Mutating a minibinder against a bacterial DUF3303 protein

The target was a bacterial DUF3303 domain-containing protein.

Target sequence: MNMLYMVTWTLYPETFDEALQYFSQMTVEDDREQLGDAVTLVGRWNDLVSRTGVAILESDDLSAVNAFCLQWQNVCDLTITPVMNDEEVRALGRARPTPPSD

Starting binder sequence: MRRVSKEERREVFKELMSRAMEIIEEGAAEGKSPEYIRAAVAELVDRIAEENGYVDEDFIRNLDKSGDQIFKVLMKNLPQ

Here is the predicted structure of the unmutated complex.
């Protein structure tokens, strides 16, 4: 099934102004082209003061997630971390064996 | 042969973005066709690669793709 990935990045200071200008011209359609059919952008948040950001991506294809991130490798360092939403965490907790009671 | 360091990649990309943005904005202001502007951005990529002696085909291909993406995205900033 689809996995959730938390992508975090730090933009390089040397290219920050250029990257911001480029990103400011992008549209939702440009995002879809970069993401491809296999990756859905759930949400993206930017901390411009620290030049960092986070996005939540949904996909069943880790290679597609990496391919998207690699398009940005010239302007930032990115980290991809698999994550779970609240529903997934709760389902996992309910499925765990009950610890022995004293 | 010569491998491109991470620091050099950053500087080359900064140069590419900055000069490509200038070419696109100036070309649009002068009424140049999209085809003319695209070719000028492609020439910039070739010039950067030649001036720095790059022979790594994967790196050169990445520069070409970056130049083309910059062109595509920034042309939307041109007059309506």
């Amino acid at each position: 099934m689809n996995m959730l990935y938390m992508v975090t990045w730090t933009l390089y200071p040397e290219t920050f102004d250029e990257a911001l200008q480029y990103f400011s011209q992008m549209t939702v359609e440009d995002d879809r082209e970069q993401l491809g059919d296999a990756v859905t952008l759930v949400g993206r948040w930017n901390d411009l003061v620290s030049r960092t950001g986070v996005a939540i991506l949904e996909s069943d294809d880790l290679s597609a997630v990496n391919a998207f991130c690699l398009q940005w490798q010239n302007v930032c360092d990115l980290t991809i971390t698999p994550v779970m939403n609240d529903e997934e965490v709760r389902a996992l907790g309910r499925a765990r064996p009950t610890p022995p009671s004293d | 042969m010569r491998r491109v360091s991470k620091e050099e990649r950053r500087e080359v990309f900064k140069e590419l973005m900055s000069r490509a943005m200038e070419i696109i904005e100036e070309g649009a202001a002068e009424g140049k066709s999209p085809e003319y502007i695209r070719a000028a951005v492609a020439e910039l990529v070739d010039r950067i690669a030649e001036e720095n002696g790059y022979v790594d085909e994967d790196f050169i291909r990445n520069l070409d793709k970056s130049g083309d993406q910059i062109f595509k995205v920034l042309m939307k900033n041109l007059p309506q």

The structures you will hear about were computed rather than measured, so take every effect on binding as a prediction.

Variant 1. We began with Gln69 to Asn, in the binder's third helix. The starting design had no reliable placement on the target, so Gln69 had no known partners. The binder with this mutation was predicted to be a comparable hit to the start. Shortening the side chain left the placement just as uncertain, and the starting design stayed.

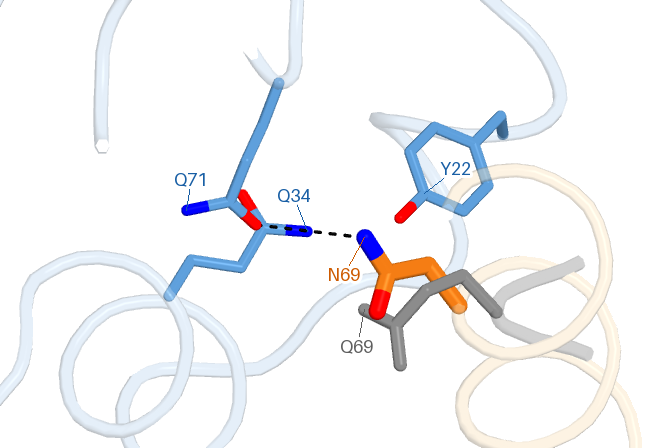
Gln69 to Asn near target Tyr22, Gln34 and Gln71, with the old side chain gray, the new one orange and target residues blue. In every panel, a dashed line is a polar contact in that particular model; the text follows the consensus of the predictions, so the two can differ.

Variant 2. Next came Met17 to Tyr, in the first helix, where the old residue's contacts were likewise unknown. With this mutation, the binder was predicted to hold the target less firmly. It still found no definite position, so contacts could not explain the loss, and Met17 stayed.

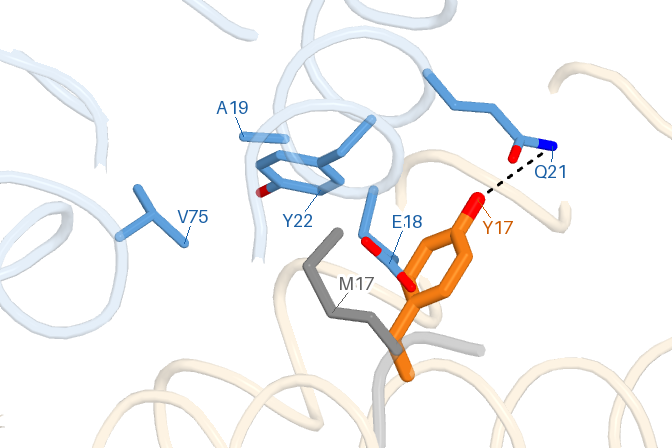
Met17 to Tyr, with target Glu18, Tyr22 and Val75.

Variant 3. One turn earlier, binder Phe13, also without known partners, went to Tyr. Predicted binding was better than that of the starting design. The binder now took up a definite position, with Tyr13 against Asn74 in a target loop. The added hydroxyl probably suited this polar neighbor while preserving the ring. This became the best design so far.

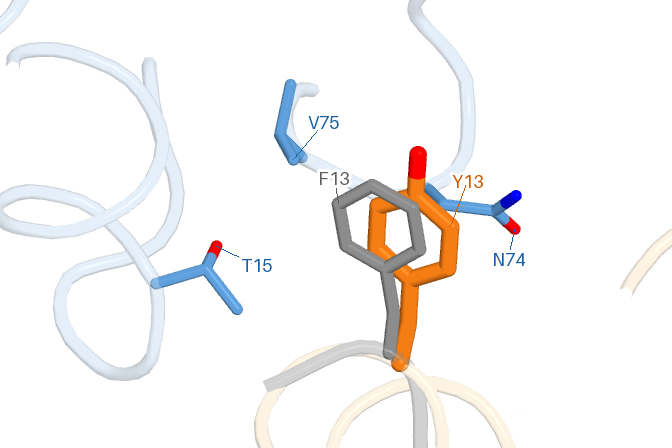
Phe13 to Tyr, with target Thr15, Asn74 and Val75.

Variant 4. This one combined Lys14 to Arg with Gln69 to His. Lys14 had lain against target Glu18 and formed a salt bridge with it, while Gln69 had grazed target Tyr22 and Gln34. The pair was predicted to strongly disfavor complex formation. The binder lost its clear placement even though Arg kept the positive charge. Either mutation could have been responsible, and both were dropped.

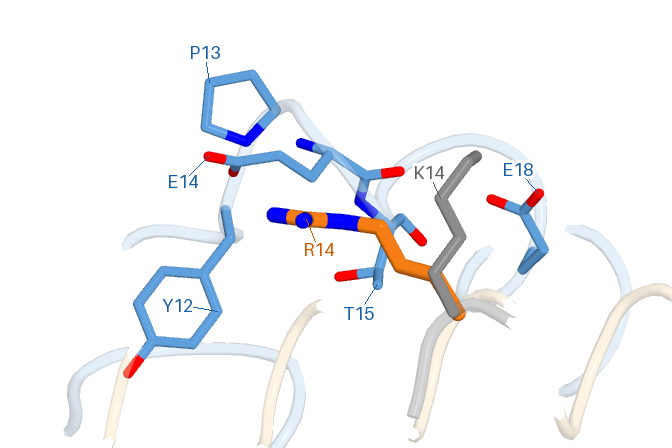
Lys14 to Arg, overlaid on the earlier design, with target Glu14, Thr15 and Glu18.

Variant 5. Then came Arg10 to Ala with Ile70 to Arg, in the first and third helices. Arg10 had rested on target Tyr12, and Ile70 on target Tyr22. With both present, the binder's hold was expected to loosen greatly. No dependable complex emerged. Stripping one ring of its partner and putting a charge beside the other could each have hurt, and neither mutation was kept.

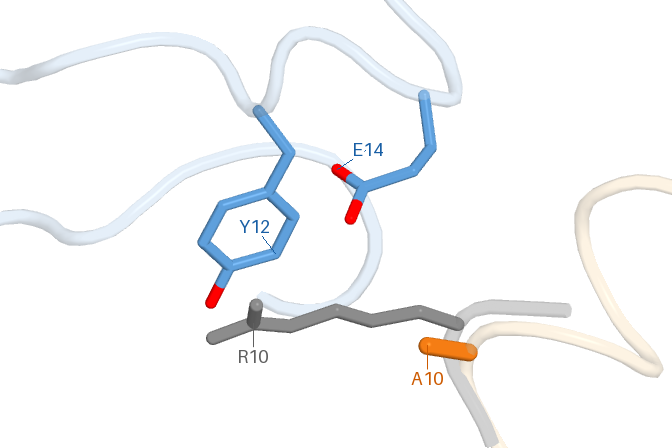
Arg10 to Ala, overlaid on the earlier design, with target Tyr12 and Glu14.

Variant 6. Binder Arg10, the partner of target Tyr12, next went to Phe alone. Under this variant, the modeled interaction was heavily disfavored, and the binder could not be placed reliably. An aromatic ring was apparently no substitute for a long, positive side chain near target Glu14. Arg10 stayed.

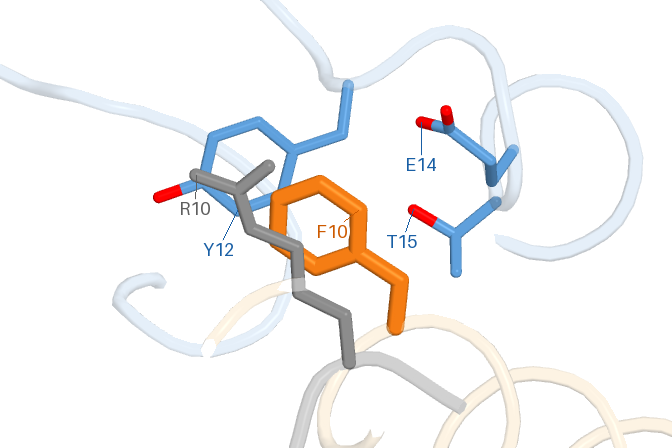
Arg10 to Phe, with target Tyr12, Glu14 and Thr15.

Variant 7. Here Met21 to Ile came with Leu74 to Tyr. Met21, in the first helix, had touched target Glu18 and Gln21, and Leu74, in the third, had touched target Gln25. This binder was predicted to be a far weaker hit than the best design so far, and its position became uncertain. A branched Ile or a bulky Tyr may have fitted poorly against the target helix, and both were discarded.

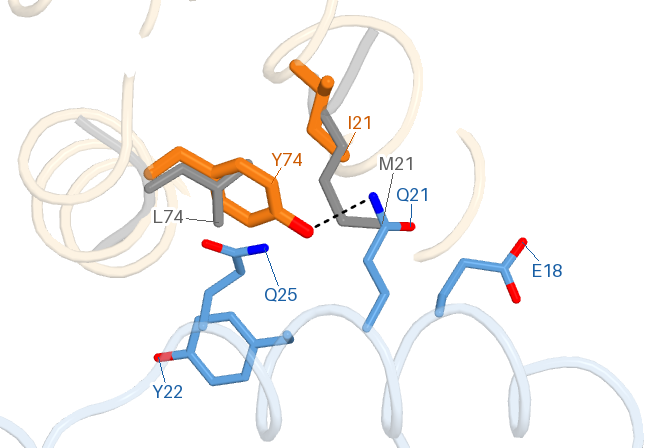
Met21 to Ile and Leu74 to Tyr, with target Glu18, Gln21, Tyr22 and Gln25.

Variant 8. In the third helix, Gln69 to Tyr was paired with Lys76 to Glu. Gln69 had only brushed target Tyr22 and Gln34, while Lys76 had formed salt bridges with target Asp30 and Glu33. With these mutations, the binder was predicted to hold the target much less firmly. It had no settled position. Putting an acid opposite two acids was a plausible cause, although Tyr69 may have contributed. Neither was retained.

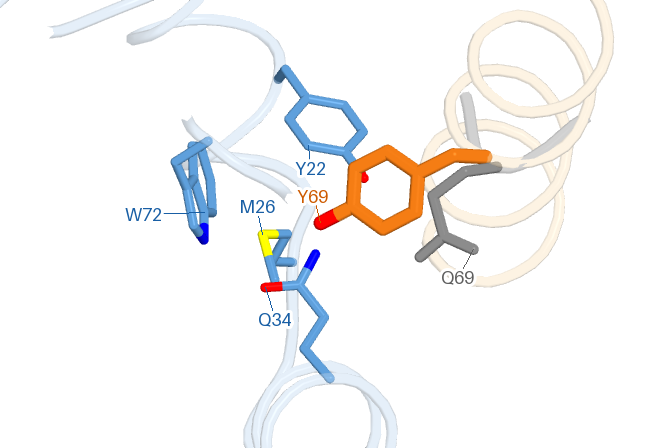
Gln69 to Tyr, overlaid on the earlier design, with target Tyr22, Met26, Gln34 and Trp72.

Variant 9. Back in the first helix, Glu25, which had just reached target Gln21, went to Asp. Predicted binding was on par with that of the best design so far, and Asp25 made the same glancing contact. Elsewhere, binder Lys6 gained a salt bridge to target Asp77, while binder Lys76 lost its bridge to target Glu33 and binder Asn77 its hydrogen bond to target Asp30. These shifts may have offset each other. Glu25 stayed.

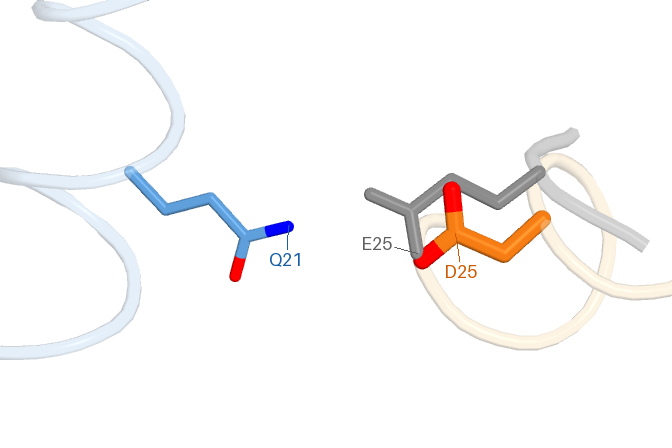
Glu25 to Asp, with target Gln21.

Variant 10. Next were Glu22 to Ala in the first helix and Asn62 to Gln in the third, where neither old residue had touched the target consistently. The pair was predicted to favor complex formation. The new residues made no lasting contact either, so the interface did not explain the gain. Both Ala and Gln suit helices, which may have steadied the binder. Both were carried forward.

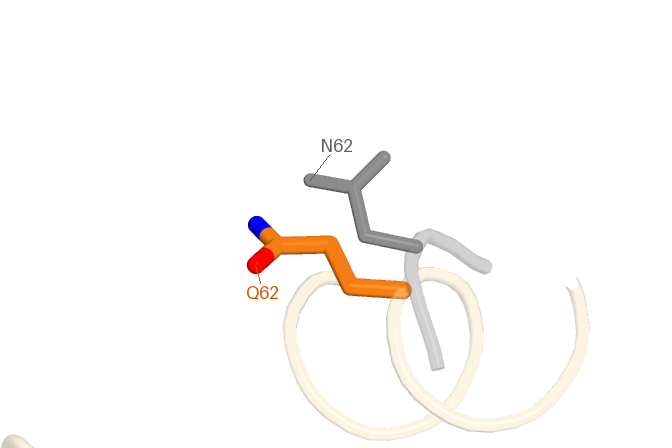
Asn62 to Gln, with no target residue near enough to show.

Variant 11. This variant joined Arg10 to Trp with Gln69 to Asn. Arg10 by now lay against target Tyr12 and Glu14, with a salt bridge to the latter, while Gln69 skimmed target Tyr22, Gln34 and Gln71. With both present, the binder's hold was expected to loosen sharply. No trustworthy placement remained. The earlier Ala and Phe variants made the loss of Arg10 the likelier cause, though this pair could not prove it. Both were rejected.

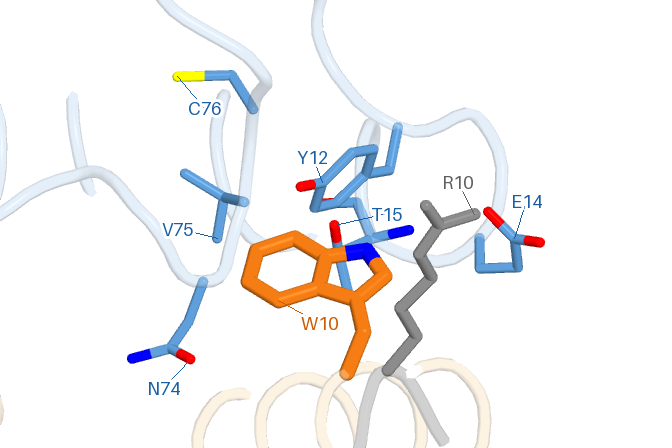
Arg10 to Trp, overlaid on the earlier design, with target Tyr12, Glu14, Thr15 and Asn74.

Variant 12. Then came Glu7 to Lys in the first helix and Tyr36 to Glu in the second, both at positions without regular target contact. Under this variant, the modeled interaction was favored. Neither new side chain engaged the target consistently, so contacts gave no explanation and neither could take the credit. Both joined the best design so far.

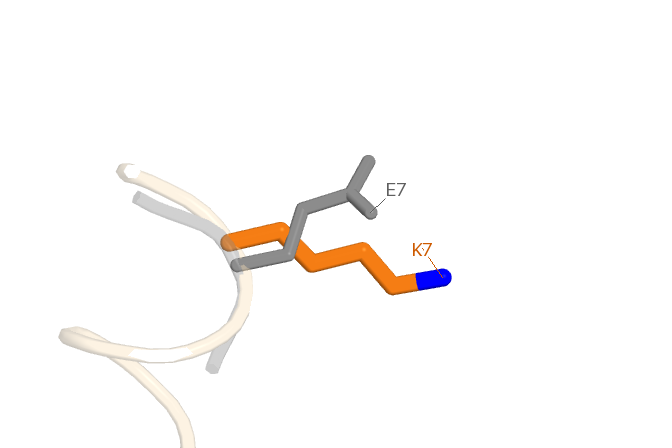
Glu7 to Lys, with no target residue within drawing range.

Variant 13. Glu25 to Arg was tried with Ser66 to Gly. Glu25 had lightly touched target Gln21, while Ser66, in the third helix, had no regular partner. This binder was predicted to be a stronger hit than the best design so far. Arg25 hydrogen-bonded to target Gln21, perhaps helped by its longer reach, and Gly66 stayed clear of the target. Binder Gln62 gained a hydrogen bond to target Asn74 as binder Arg9 and Tyr13 lost theirs, and Tyr13 picked up target Val75. The two mutations' effects could not be separated, and both were kept.

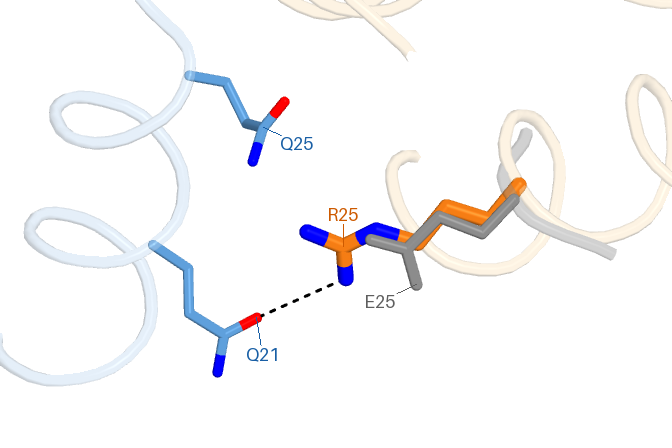
Glu25 to Arg, with target Gln21 and Gln25.

Variant 14. Binder Lys14 then went to Ser. It had leaned on target Glu18, formed a salt bridge there, and hydrogen-bonded to the backbone of target Glu14. With Ser, the binder was predicted to hold the target less firmly. Ser14 kept the backbone bond, touched target Thr15 and hydrogen-bonded to Glu18, but the salt bridge was gone, as was the one from binder Arg10 to target Glu14. A short, neutral side chain probably served this acidic patch less well. Lys14 stayed.

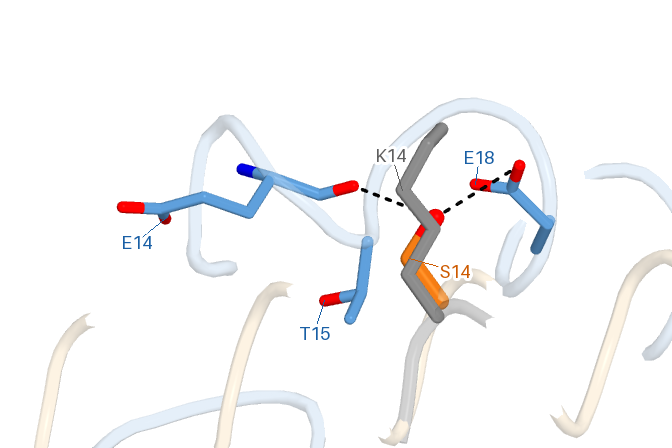
Lys14 to Ser, with target Glu14, Thr15 and Glu18.

Variant 15. In the third helix, Phe59 to Tyr came with Ile70 to Leu. Phe59 had grazed target Asn74, and Ile70 had sat against target Tyr22. Predicted binding was far worse than that of the best design so far. Leu70 still met Tyr22, but Tyr59 had no steady partner, and binder Lys14 lost its bond to the target backbone. Such modest changes hardly explained so large a loss. Both mutations were dropped.

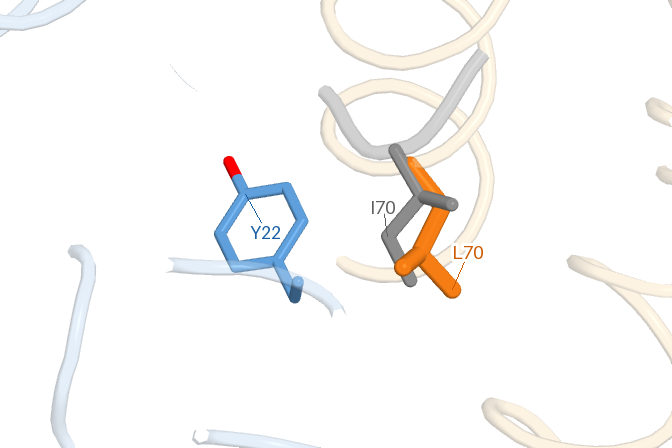
Ile70 to Leu, with target Tyr22.

Variant 16. Next, Met21 to Asn was combined with Phe59 to Ala. Met21 had spanned target Glu18, Gln21 and Tyr22, while Phe59 had brushed target Asn74. The pair was predicted to strongly disfavor complex formation, and the binder's placement became unreliable. Asn may have been too short and polar to cover that surface, or losing the Phe ring may have unsettled the binder itself. Neither was kept.

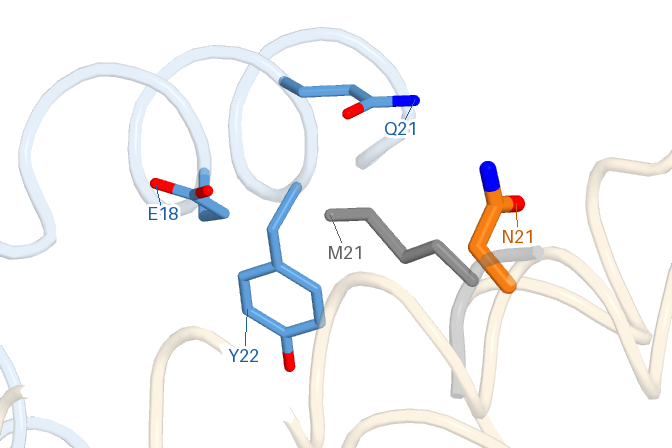
Met21 to Asn, with target Glu18, Gln21 and Tyr22.

Variant 17. Binder Met17, nestled against target Glu18, Tyr22 and Val75, went to Lys. With Lys present, the binder's hold was expected to loosen greatly. No well-defined complex formed, despite the opposite charge on Glu18. Since Tyr had also done worse here, the site seemed to prefer a side chain both flexible and nonpolar. Met17 stayed.

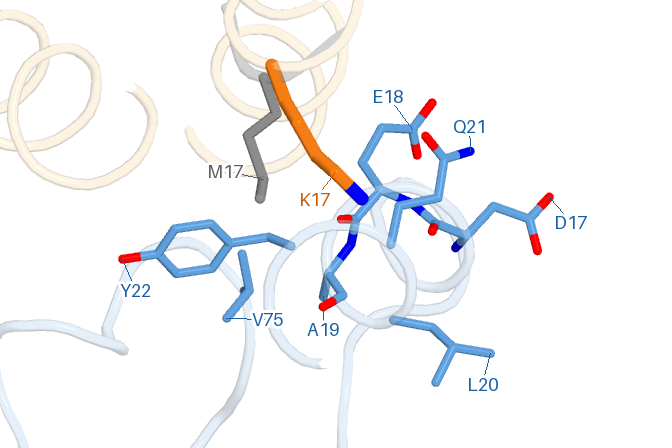
Met17 to Lys, overlaid on the earlier design, with target Glu18, Tyr22 and Val75.

Variant 18. Glu11 to Lys, in the first helix, was paired with Phe59 to Leu. Glu11 had sat close to the like charge of target Glu14, and Phe59 had skimmed target Asn74. Under this variant, the modeled interaction was disfavored. Neither new residue made steady contact, so Lys11 removed the repulsion without gaining a salt bridge. Losing Phe59 may have outweighed that relief, but the pair left this open. Both were discarded.

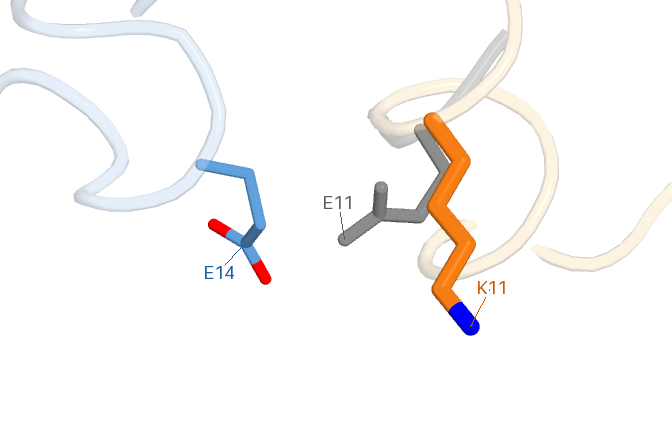
Glu11 to Lys, with target Glu14.

Variant 19. Binder Glu11, still facing the negative charge of target Glu14, went to Leu alone. The binder with this mutation was predicted to be a stronger hit than the best design so far. Leu11 settled against Glu14, probably helping by replacing repulsion with close contact. It was kept.

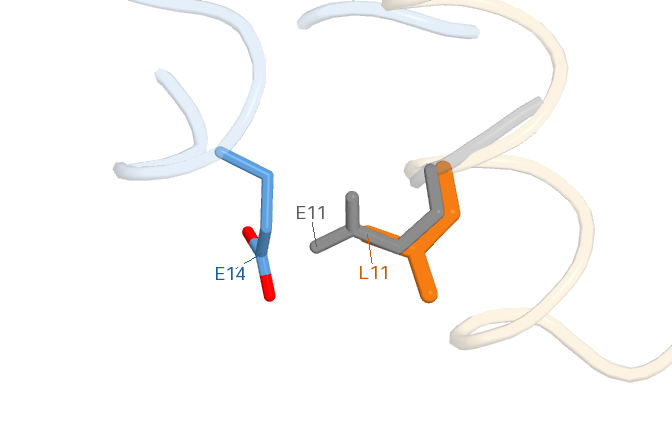
Glu11 to Leu, with target Glu14.

That variant was the best overall, with a well-defined modeled interface and far better predicted binding than the start. It carried Glu7 to Lys, Glu11 to Leu, Phe13 to Tyr, Glu22 to Ala, Glu25 to Arg, Tyr36 to Glu, Asn62 to Gln and Ser66 to Gly.

Final binder sequence: MRRVSKKERRLVYKELMSRAMAIIREGAAEGKSPEEIRAAVAELVDRIAEENGYVDEDFIRQLDKGGDQIFKVLMKNLPQ

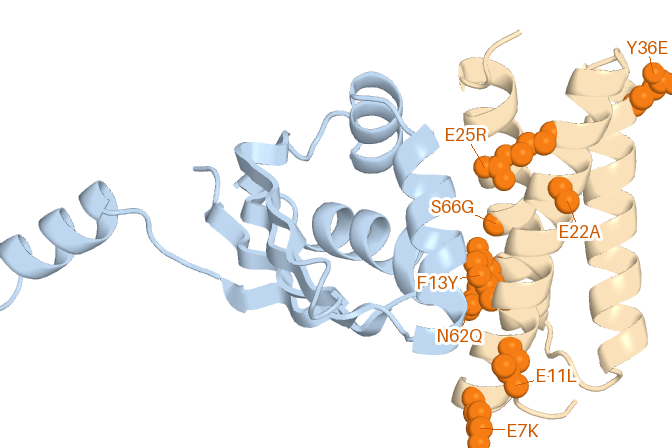
The whole final complex, with the target pale blue, the binder pale orange and side chains that differ from the start as orange spheres.

So what did this target want? The predictions favored a nonpolar center flanked by positive charges, on the binder's first and third helices. Binder Met17, Met21, Ile70 and Val73 gathered around target Tyr22, with binder Leu74 on target Gln25. On one flank, binder Arg10 met target Tyr12 and Glu14, binder Lys14 paired with target Glu18, and binder Leu11 lay against target Glu14. On the other, binder Lys72 paired with target Glu33, while binder Lys76 and Asn77 met target Asp30. Binder Tyr13 and Gln62 engaged the target loop at Asn74.

The clearest preferences, from single mutations, were for Arg at binder position 10, Leu at 11, Tyr at 13, Lys at 14 and Met at 17. The predictions argued against a ring at 10, an acid at 11, a short neutral residue at 14, and Lys or Tyr at 17. Less certainly, because the evidence came from paired mutations, they favored keeping Met21, Phe59, Ile70, Leu74 and Lys76.